# An antibody Fv against tubulin-specific chaperone A

The target, tubulin-specific chaperone A from Galdieria, has the sequence: MVAPSRQLEIQNGVVKRTMKDISAYQKEYAQVKEKIQQATQDQPVKQWQKVLEETERMVADSYKRLSEAVETLQKLQTQMETLRGTKEWEQSETLLQDAKQVLLQNAFQV

The starting Fv has the sequence: VH: EVKLVESGGGLVKPGGSLKLSCTASGIDYNALLMSWVRQIPEKRLEWVASIVTASIIGYPDSVKGRFTISRDNVRNILYLQMSSLRSEDTALYYCARGRSFQYWGQGTLVTVSS VL: DIVMTQAAFSNPVTLGTSASISCRSTKSFTHSNADNYLYWYLQKPGQSPQLLIYQGSIRASGVPDRFSSSGSGTDFTLRISRVEAEDVGVYYCAQSLQNPWTFGGGTKLEIK

Structure prediction before any mutation:
């Protein structure tokens, strides 16, 4: 059985890591898209298009995972009101605010 | 096949309230952004509201505090509760699905007039 | 707010030739993956808008390859090769780079 503060810390980590994944996949998507646009005839455009499609799916999946992780973190906060004011609680408030902004400014189809 | 149908539009006086609905079929709602976009006939399109979950919602400043977007994922209905309506809110209101607005309904007309 | 500017009318084109529709933003899209936030829509007479291009250059499902988008920074162009009668309508660009998400004023495609 995991202590409440530890559960909050773990879920904070999930939200934080998922936001980093989104950023990384979006960067990869942009880099591959640029390669395709600048490609010469002898470059592996077909392989890059497959990577682009796979990366697009990973971005969409990561947004879905982030949405679920945000809901889980909010539920934990409701169950753990006695932790209000602790470091873990304050981190969760910041992460929730940041994650909600990320979820709204998503250009990728889910 | 994805299909979106808006309803609830009508004539309302300034300061009044109106609730729009959008029924959706043929899609999985749990991971999808849903939005309201409005258009003055033959004029500019304007984003009005977007929702991912009950706690992940966006509005432009022009409607923030007056409009509330919500969704019922069991019944697959998207809502827009409008209050403190102004003449500049007169428009055809579309619901749209997806972060690229890849699916649109036919729109429901809201007229705000004395 | 980011203002997306379009001319209200395209130069008239003959069926089977090419048309170009321009869009200009008040904020540059050159940083990182900002191009991913540019979109093109077509509204045919009496219809709802339909997505043509998303993430700057990717055609939506069912959109023919005679539609393409190019540009960067503040200047973007939708090109329509081999214009057909069913291409008539108003073309909108849009951005989701920042809140509020905004649309251009629309460009009506005219055929001679």

The site comprises helical residues between target Q26 and Q105, followed by the loop from N106 to V110. At the outset, the heavy chain meets target Q74, the K100–L104 stretch and the loop, while the light chain meets Y29, K33, E56 and the loop region. Each chain is numbered sequentially rather than by an antibody scheme. All structures and outcomes here come from computation, not from experiment.

## 1. Light-chain W101Y

Light-chain W101, in CDR-L3, packs against target L104 and Q105. After W101Y, the binder is predicted to bind more tightly, and this variant becomes the current lead. The tyrosine only grazes target N106, while heavy-chain I56 gains contact with target V70. The smaller ring may let the neighboring heavy chain settle better.

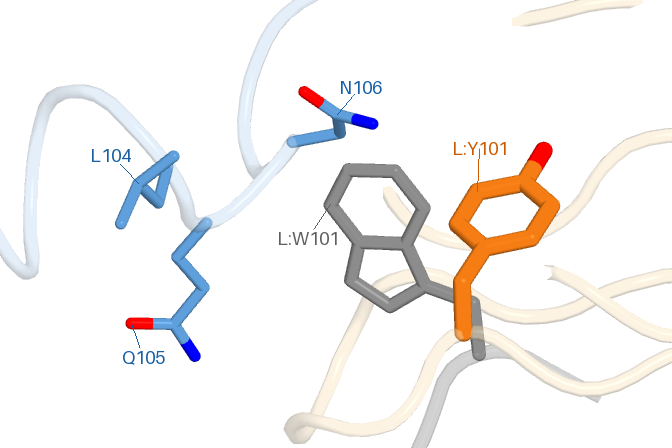
Light-chain W101Y near target L104, Q105 and N106, with the old side chain gray, the new one orange and the target blue. Here and below, any dashes link polar atoms that lie close in one sampled model; some don't hold up in repeat predictions, and the text doesn't count them.

## 2. Heavy-chain V52E

Heavy-chain V52, in CDR-H2, rests on target L103. The predicted verdict on V52E is strongly destabilizing for binding. No reliable pose emerges, plausibly because a carboxylate pays a heavy price for shedding water beside a leucine.

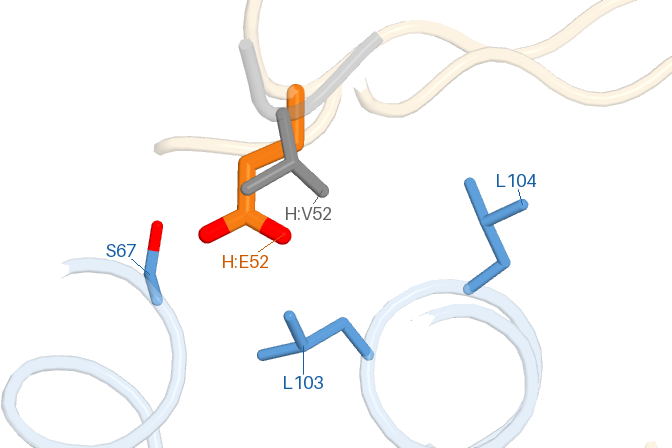
Heavy-chain V52E with target S67, L103 and L104.

## 3. Heavy-chain S55P with light-chain S57L and L97T

Heavy-chain S55 hydrogen-bonds to target Q74, light-chain S57 to target K33 and Q37, and the light-chain L97 backbone to target Q105. Against the current lead, this variant loses on predicted binding. The proline packs on target E71 and Q74, the leucine packs on K33 and Q37, and the threonine hardly reaches Q105. Trading hydrogen bonds for packing appears unfavorable on these polar surfaces, though no single mutation can be blamed.

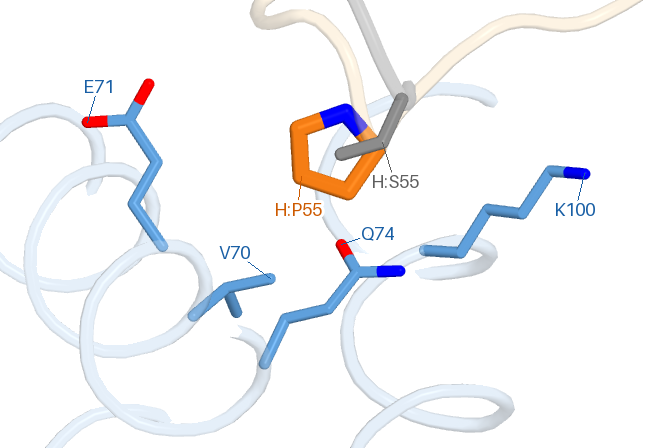
Heavy-chain S55P with target V70, E71, Q74 and K100.

## 4. Light-chain N36S, Y37R and S96K

Light-chain N36 hydrogen-bonds to target K33, light-chain Y37 packs on target A107, and light-chain S96 bonds to the target N106 backbone. According to the model, the mutations greatly decrease binding. With no dependable pose, the cause is uncertain, but long cationic side chains may fit poorly against the uncharged loop.

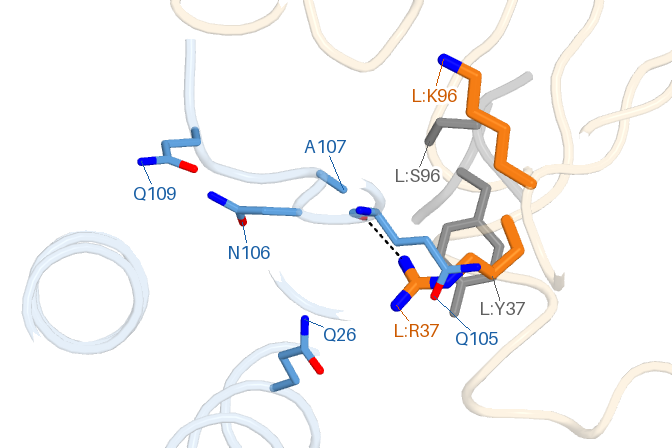
Light-chain Y37R and S96K with target Q26, Q105, N106, A107 and Q109.

## 5. Heavy-chain L32E with light-chain S57H and S96Q

Heavy-chain L32 packs on target Y63, while light-chain S57 bonds to target K33 and Q37, and light-chain S96 to target N106. These mutations are expected to weaken binding. The pose shifts, the glutamate and histidine find no stable partners, and the glutamine bonds through its backbone to target Q105. Lost hydrogen bonds to target N106 may contribute.

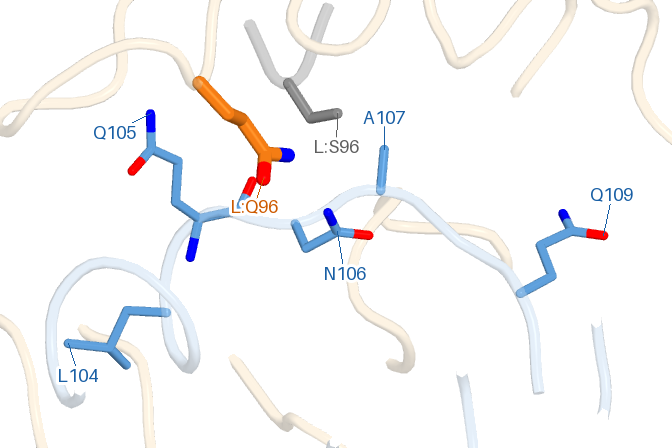
Light-chain S96Q with target L104, Q105, N106, A107 and Q109.

## 6. Heavy-chain I56Q with light-chain S57Y

Heavy-chain I56 lies against target V70, K100, L103 and L104, and light-chain S57 bonds to target K33 and Q37. For predicted binding, this pair is very harmful. No credible pose remains. Either a polar amide on the hydrophobic patch or a bulky ring in place of serine could be responsible.

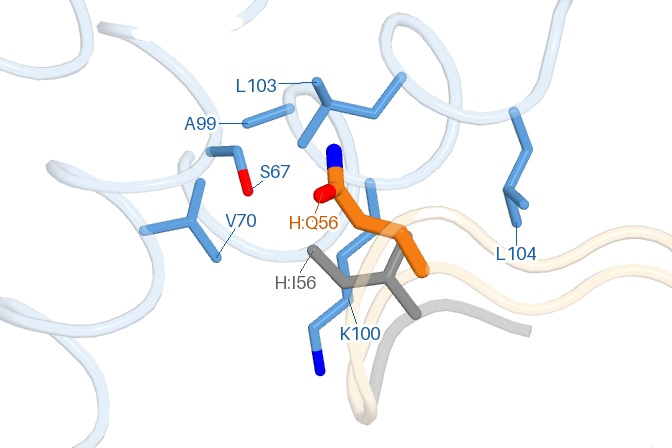
Heavy-chain I56Q, overlaid on the earlier pose, with target S67, V70, A99, K100, L103 and L104.

## 7. Heavy-chain F101Y with light-chain D35I

Heavy-chain F101 only brushes target N106, and light-chain D35 has no consistent partner. After these mutations, the binder is predicted to bind much more tightly, and the variant becomes the current lead. In a shifted pose, light-chain I35 packs on target Q26, while the new tyrosine makes no lasting contact. Heavy-chain R99 now packs on target E56, and light-chain Y101 on target L104. Replacing an unpaired charge with a packing side chain may help, but neither mutation is tested alone.

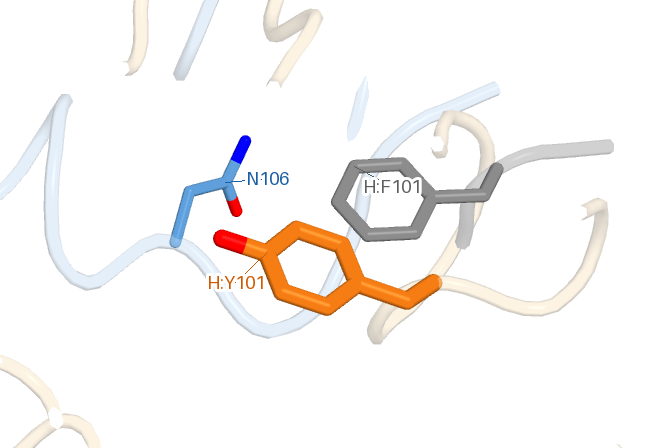
Heavy-chain F101Y beside target N106.

## 8. Heavy-chain I56V with light-chain N36T and Q55V

Heavy-chain I56 covers target V70, K100, L103 and L104. Light-chain N36 now lacks a steady partner, and light-chain Q55 packs on target F108. The computed verdict is stabilizing, making this variant the current lead.

Heavy-chain V56 keeps its contacts except target V70, and light-chain T36 remains unengaged. Light-chain V55 packs on target Y29 and F108, whose rings should suit a nonpolar neighbor, and its backbone bonds to target K33. As the pose shifts, heavy-chain R97 and R99 bond to the backbone of target V110 and L104, respectively, and the latter arginine gives up a salt bridge to target E56. The credit cannot be divided among the mutations.

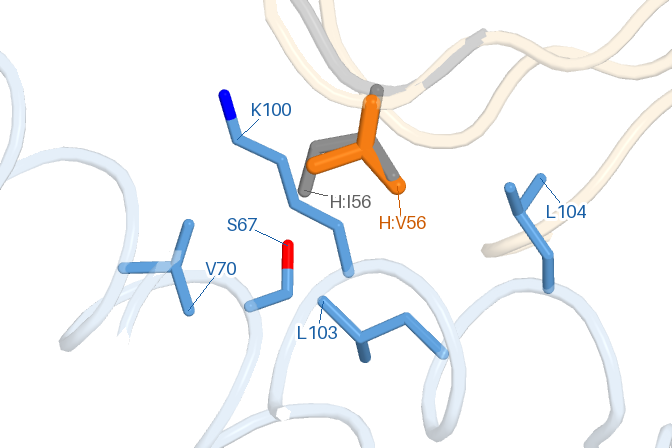
Heavy-chain I56V with target S67, V70, K100, L103 and L104.

## 9. Heavy-chain V56I and I57E with light-chain H31V

Heavy-chain V56 packs on target K100, L103 and L104. Heavy-chain I57 skims target L104, and light-chain H31 skims target Q105. The current lead is expected to outperform this variant on binding. The restored isoleucine regains target V70, but the glutamate only grazes K100 and L104, and the light-chain valine makes no steady contact. Charge beside the leucine patch may be costly, as may the loss of the backbone bonds made by heavy-chain R97 and R99.

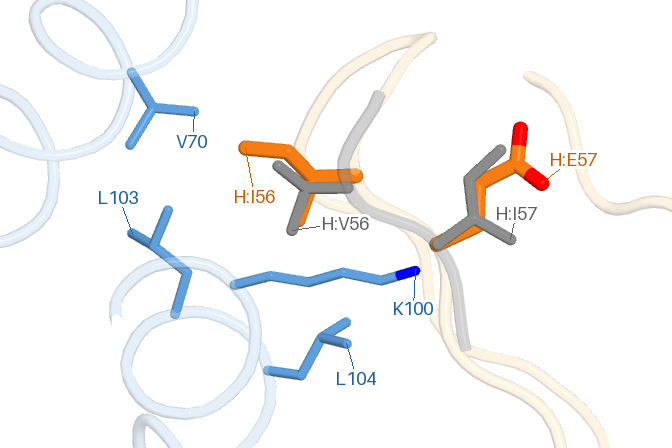
Heavy-chain V56I and I57E with target V70, K100, L103 and L104.

## 10. Heavy-chain R99N

Heavy-chain R99, in CDR-H3, bonds to the target L104 backbone and packs on Q105 and N106. According to the model, R99N leaves binding essentially unaffected, so the current lead stands. Asparagine bonds to the backbone of target L104 and N106, suggesting that neither the length nor the charge of arginine is essential.

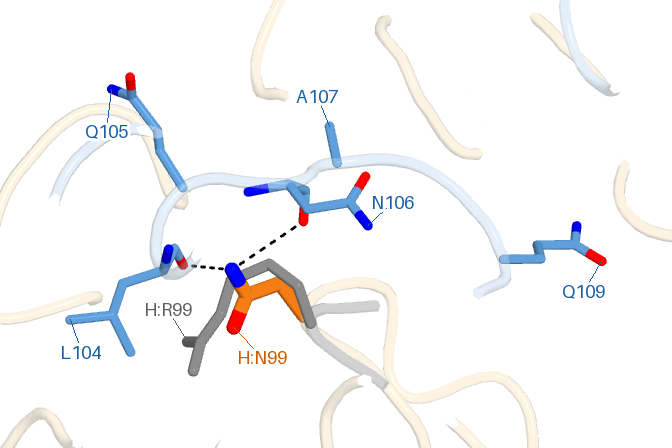
Heavy-chain R99N with target L104, Q105, N106, A107 and Q109.

## 11. Heavy-chain I57F with light-chain I35T and Y37W

Heavy-chain I57 lightly touches target L104. Light-chain I35 packs on target Q26 and F108, and light-chain Y37 on target Q105 and A107. The mutations are predicted to weaken binding. The new rings keep their predecessors' contacts, but the threonine loses target F108 and scarcely meets Q26. Reduced nonpolar packing may matter, along with a pose shift that breaks the backbone bonds from heavy-chain R97 and R99.

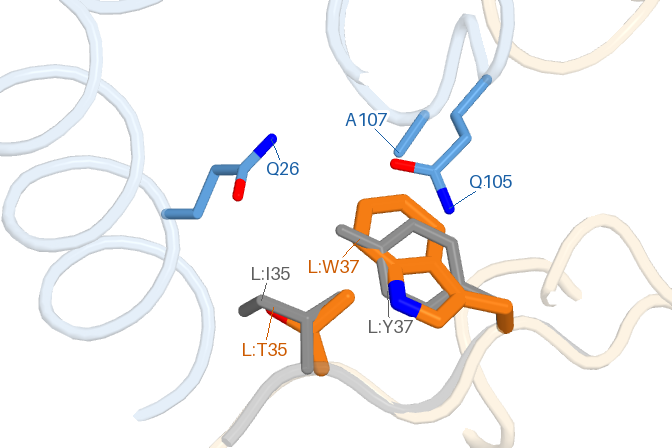
Light-chain Y37W and I35T with target Q26, Q105 and A107, the old binder overlaid on the new pose.

## 12. Heavy-chain G58D

Heavy-chain G58 makes marginal contact with target L104. For binding, G58D is computed to be harmful. Aspartate packs on that leucine, while heavy-chain T53 loses its hydrogen bond and packing with target E71. The added contact probably fails to repay the cost of placing charge against a nonpolar surface and disturbing CDR-H2.

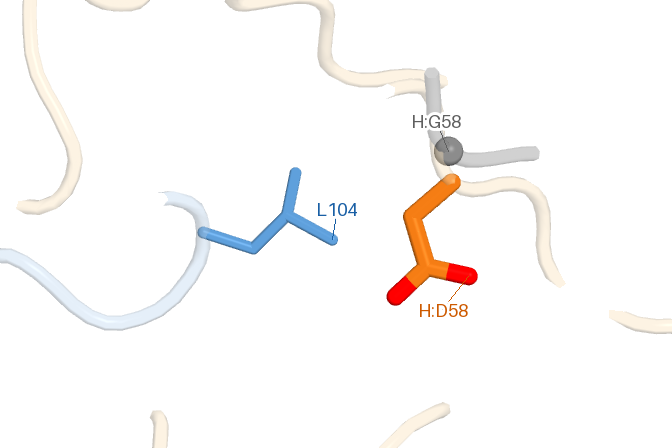
Heavy-chain G58D beside target L104.

## 13. Heavy-chain Q102Y with light-chain S57G and L97F

Heavy-chain Q102 packs on target Q109, light-chain S57 bonds to target K33, and the light-chain L97 backbone bonds to target Q105. After these changes, the binder is predicted to bind more loosely. The tyrosine packs on target V110 instead, and the phenylalanine keeps the backbone bond. Glycine has no hydroxyl to offer target K33, which may explain part of the loss.

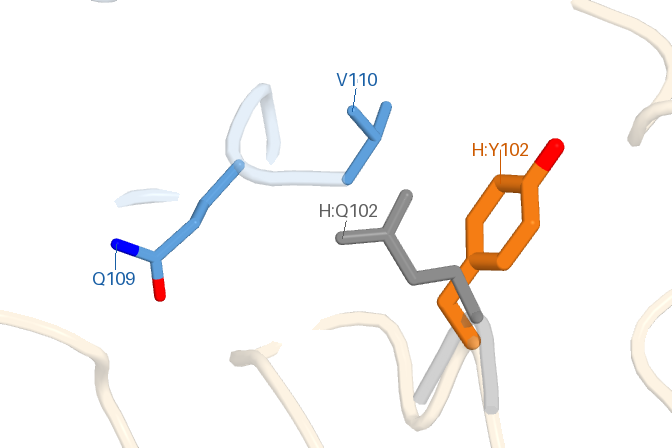
Heavy-chain Q102Y with target Q109 and V110.

## 14. Light-chain Y37I, Y39W and S96N

Light-chain Y37 packs on target Q105 and A107, light-chain Y39 also meets A107, and light-chain S96 just reaches Q105. The predicted verdict is destabilizing. The tryptophan retains target A107 and the asparagine packs on Q105, but the isoleucine loses steady contact. It may be too short to replace the ring, and heavy-chain R97 and R99 also lose their bonds to the target backbone.

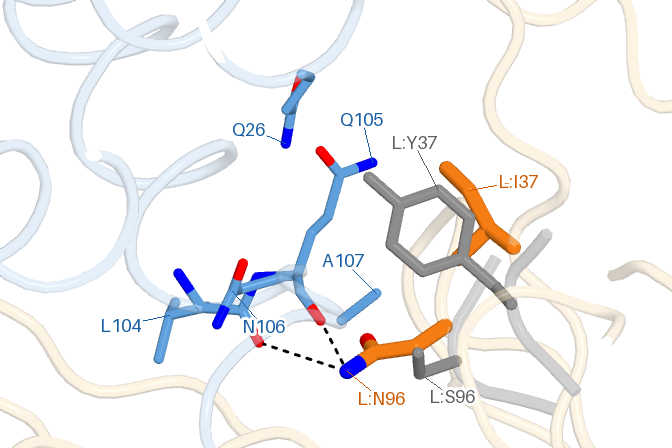
Light-chain S96N and Y37I with target Q26, L104, Q105, N106 and A107.

## 15. Heavy-chain L32F and L33T with light-chain Y101E

Heavy-chain L32 now has no stable partner, heavy-chain L33 packs on target L104, and light-chain Y101 grazes target L104 and Q105. Against the current lead, the variant loses on modelled binding. The phenylalanine packs on target Q109 and the threonine hydrogen-bonds to it, while the glutamate is unengaged. These gains apparently do not offset the losses, which include light-chain contacts with target K33 and E56.

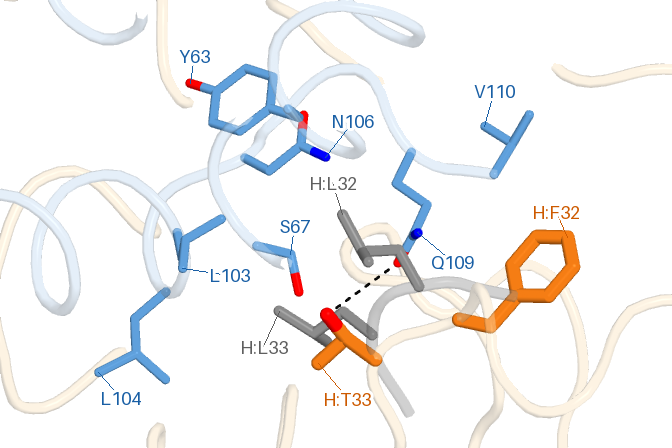
Heavy-chain L33T and L32F with target Y63, S67, L103, L104, N106, Q109 and V110.

## 16. Heavy-chain S55T, I57L and R97P

Heavy-chain S55 bonds to target E71 and K100, heavy-chain I57 skims target L104, and heavy-chain R97 bonds to the target V110 backbone. According to the model, binding decreases sharply. The threonine bonds to target Q74 instead and the leucine packs on K100, L103 and L104, but the proline has no steady contact, and heavy-chain T53 loses its bond to target E71. Proline may also distort the base of CDR-H3.

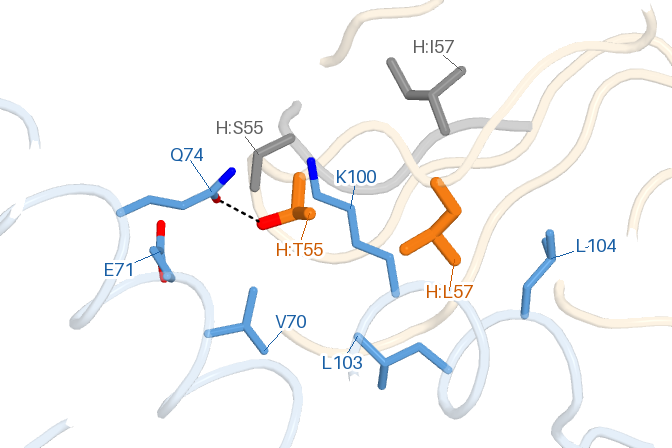
Heavy-chain S55T and I57L with target V70, E71, Q74, K100, L103 and L104.

## 17. Heavy-chain R99F

Heavy-chain R99 bonds to the target L104 backbone and packs on Q105 and N106. R99F is expected to leave binding about as it is, and is not carried forward. The ring packs on target N106, and light-chain Y101 gains a bond to the target L104 backbone, perhaps compensating. Heavy-chain R97 loses its bond to target V110, so that bond alone seems dispensable.

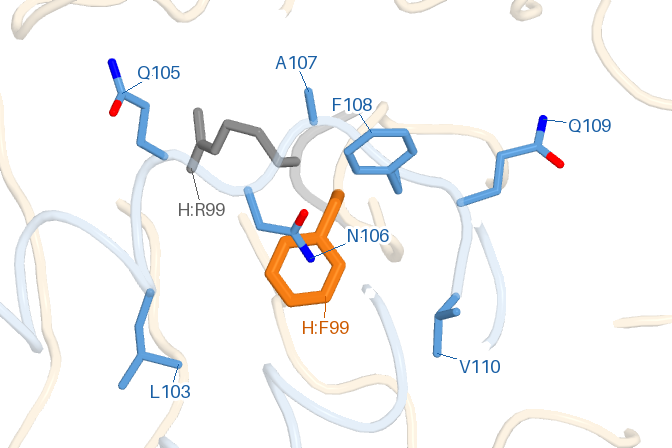
Heavy-chain R99F with target L103, Q105, N106, A107, F108, Q109 and V110.

## 18. Heavy-chain L32I, V52A and R97K

Heavy-chain L32 is unengaged, heavy-chain V52 packs on target L103, and heavy-chain R97 bonds to target V110. For predicted binding, the combination is severely harmful. The isoleucine brushes target V110, the alanine still meets L103, and the lysine finds no lasting partner. The pose shifts and CDR-H2 loses hydrogen bonds to target E71 and K100. The smaller alanine or the missing guanidinium could each contribute.

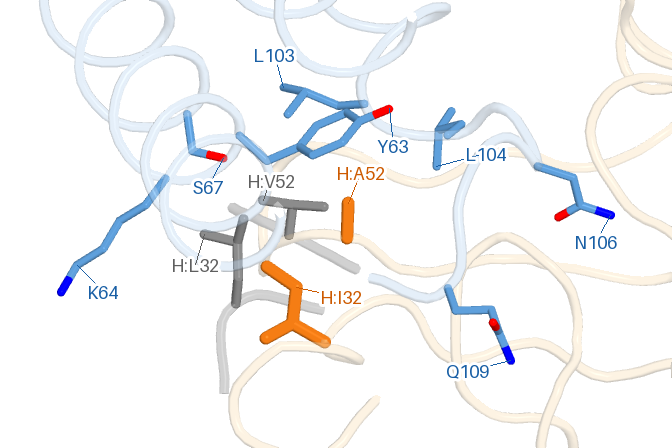
Heavy-chain V52A and L32I with target Y63, K64, S67, L103, L104, N106 and Q109.

## What the target asks of a binder

The best design is variant 8, carrying heavy-chain I56V and F101Y with light-chain D35I, N36T, Q55V and W101Y. It is predicted to bind far better than the starting Fv, with a confidently modelled interface.

Its sequence is: VH: EVKLVESGGGLVKPGGSLKLSCTASGIDYNALLMSWVRQIPEKRLEWVASIVTASVIGYPDSVKGRFTISRDNVRNILYLQMSSLRSEDTALYYCARGRSYQYWGQGTLVTVSS VL: DIVMTQAAFSNPVTLGTSASISCRSTKSFTHSNAITYLYWYLQKPGQSPQLLIYVGSIRASGVPDRFSSSGSGTDFTLRISRVEAEDVGVYYCAQSLQNPYTFGGGTKLEIK

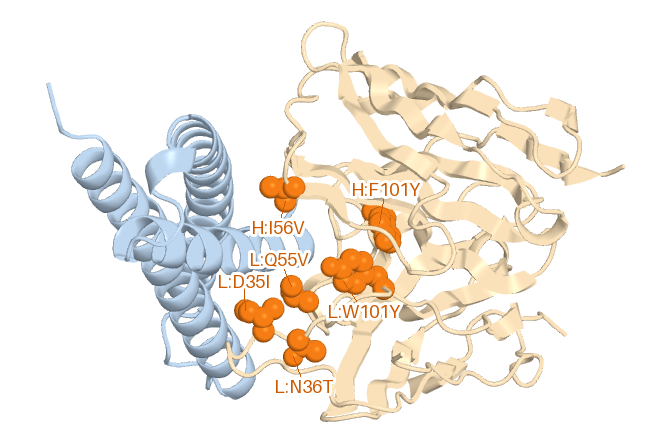
The final complex, with the target pale blue, the binder pale orange and side chains that differ from the start as orange spheres.

The predictions favor aliphatic side chains at heavy-chain 33, 52 and 56, covering target L103 and L104. Beside them, small hydroxyl residues at heavy-chain 53 and 55 bond to target E71. Nonpolar residues at light-chain 35 and 55 suit target Q26, Y29 and F108, while light-chain S57 and Y54 supply hydrogen bonds to target K33 and E56. Along the target's terminal loop, the predictions favor tyrosines at light-chain 37 and 39, tyrosine over tryptophan at light-chain 101, and arginine at heavy-chain 97. Heavy-chain 99 tolerates arginine, asparagine or phenylalanine.

The clearest thing to avoid is acidic side chains against the leucine patch, as single mutations at heavy-chain 52 and 58 indicate. Replacing heavy-chain R97 or light-chain Y37, S57 or S96 also accompanies weaker predicted binding every time, although these positions are only ever changed in combination with others.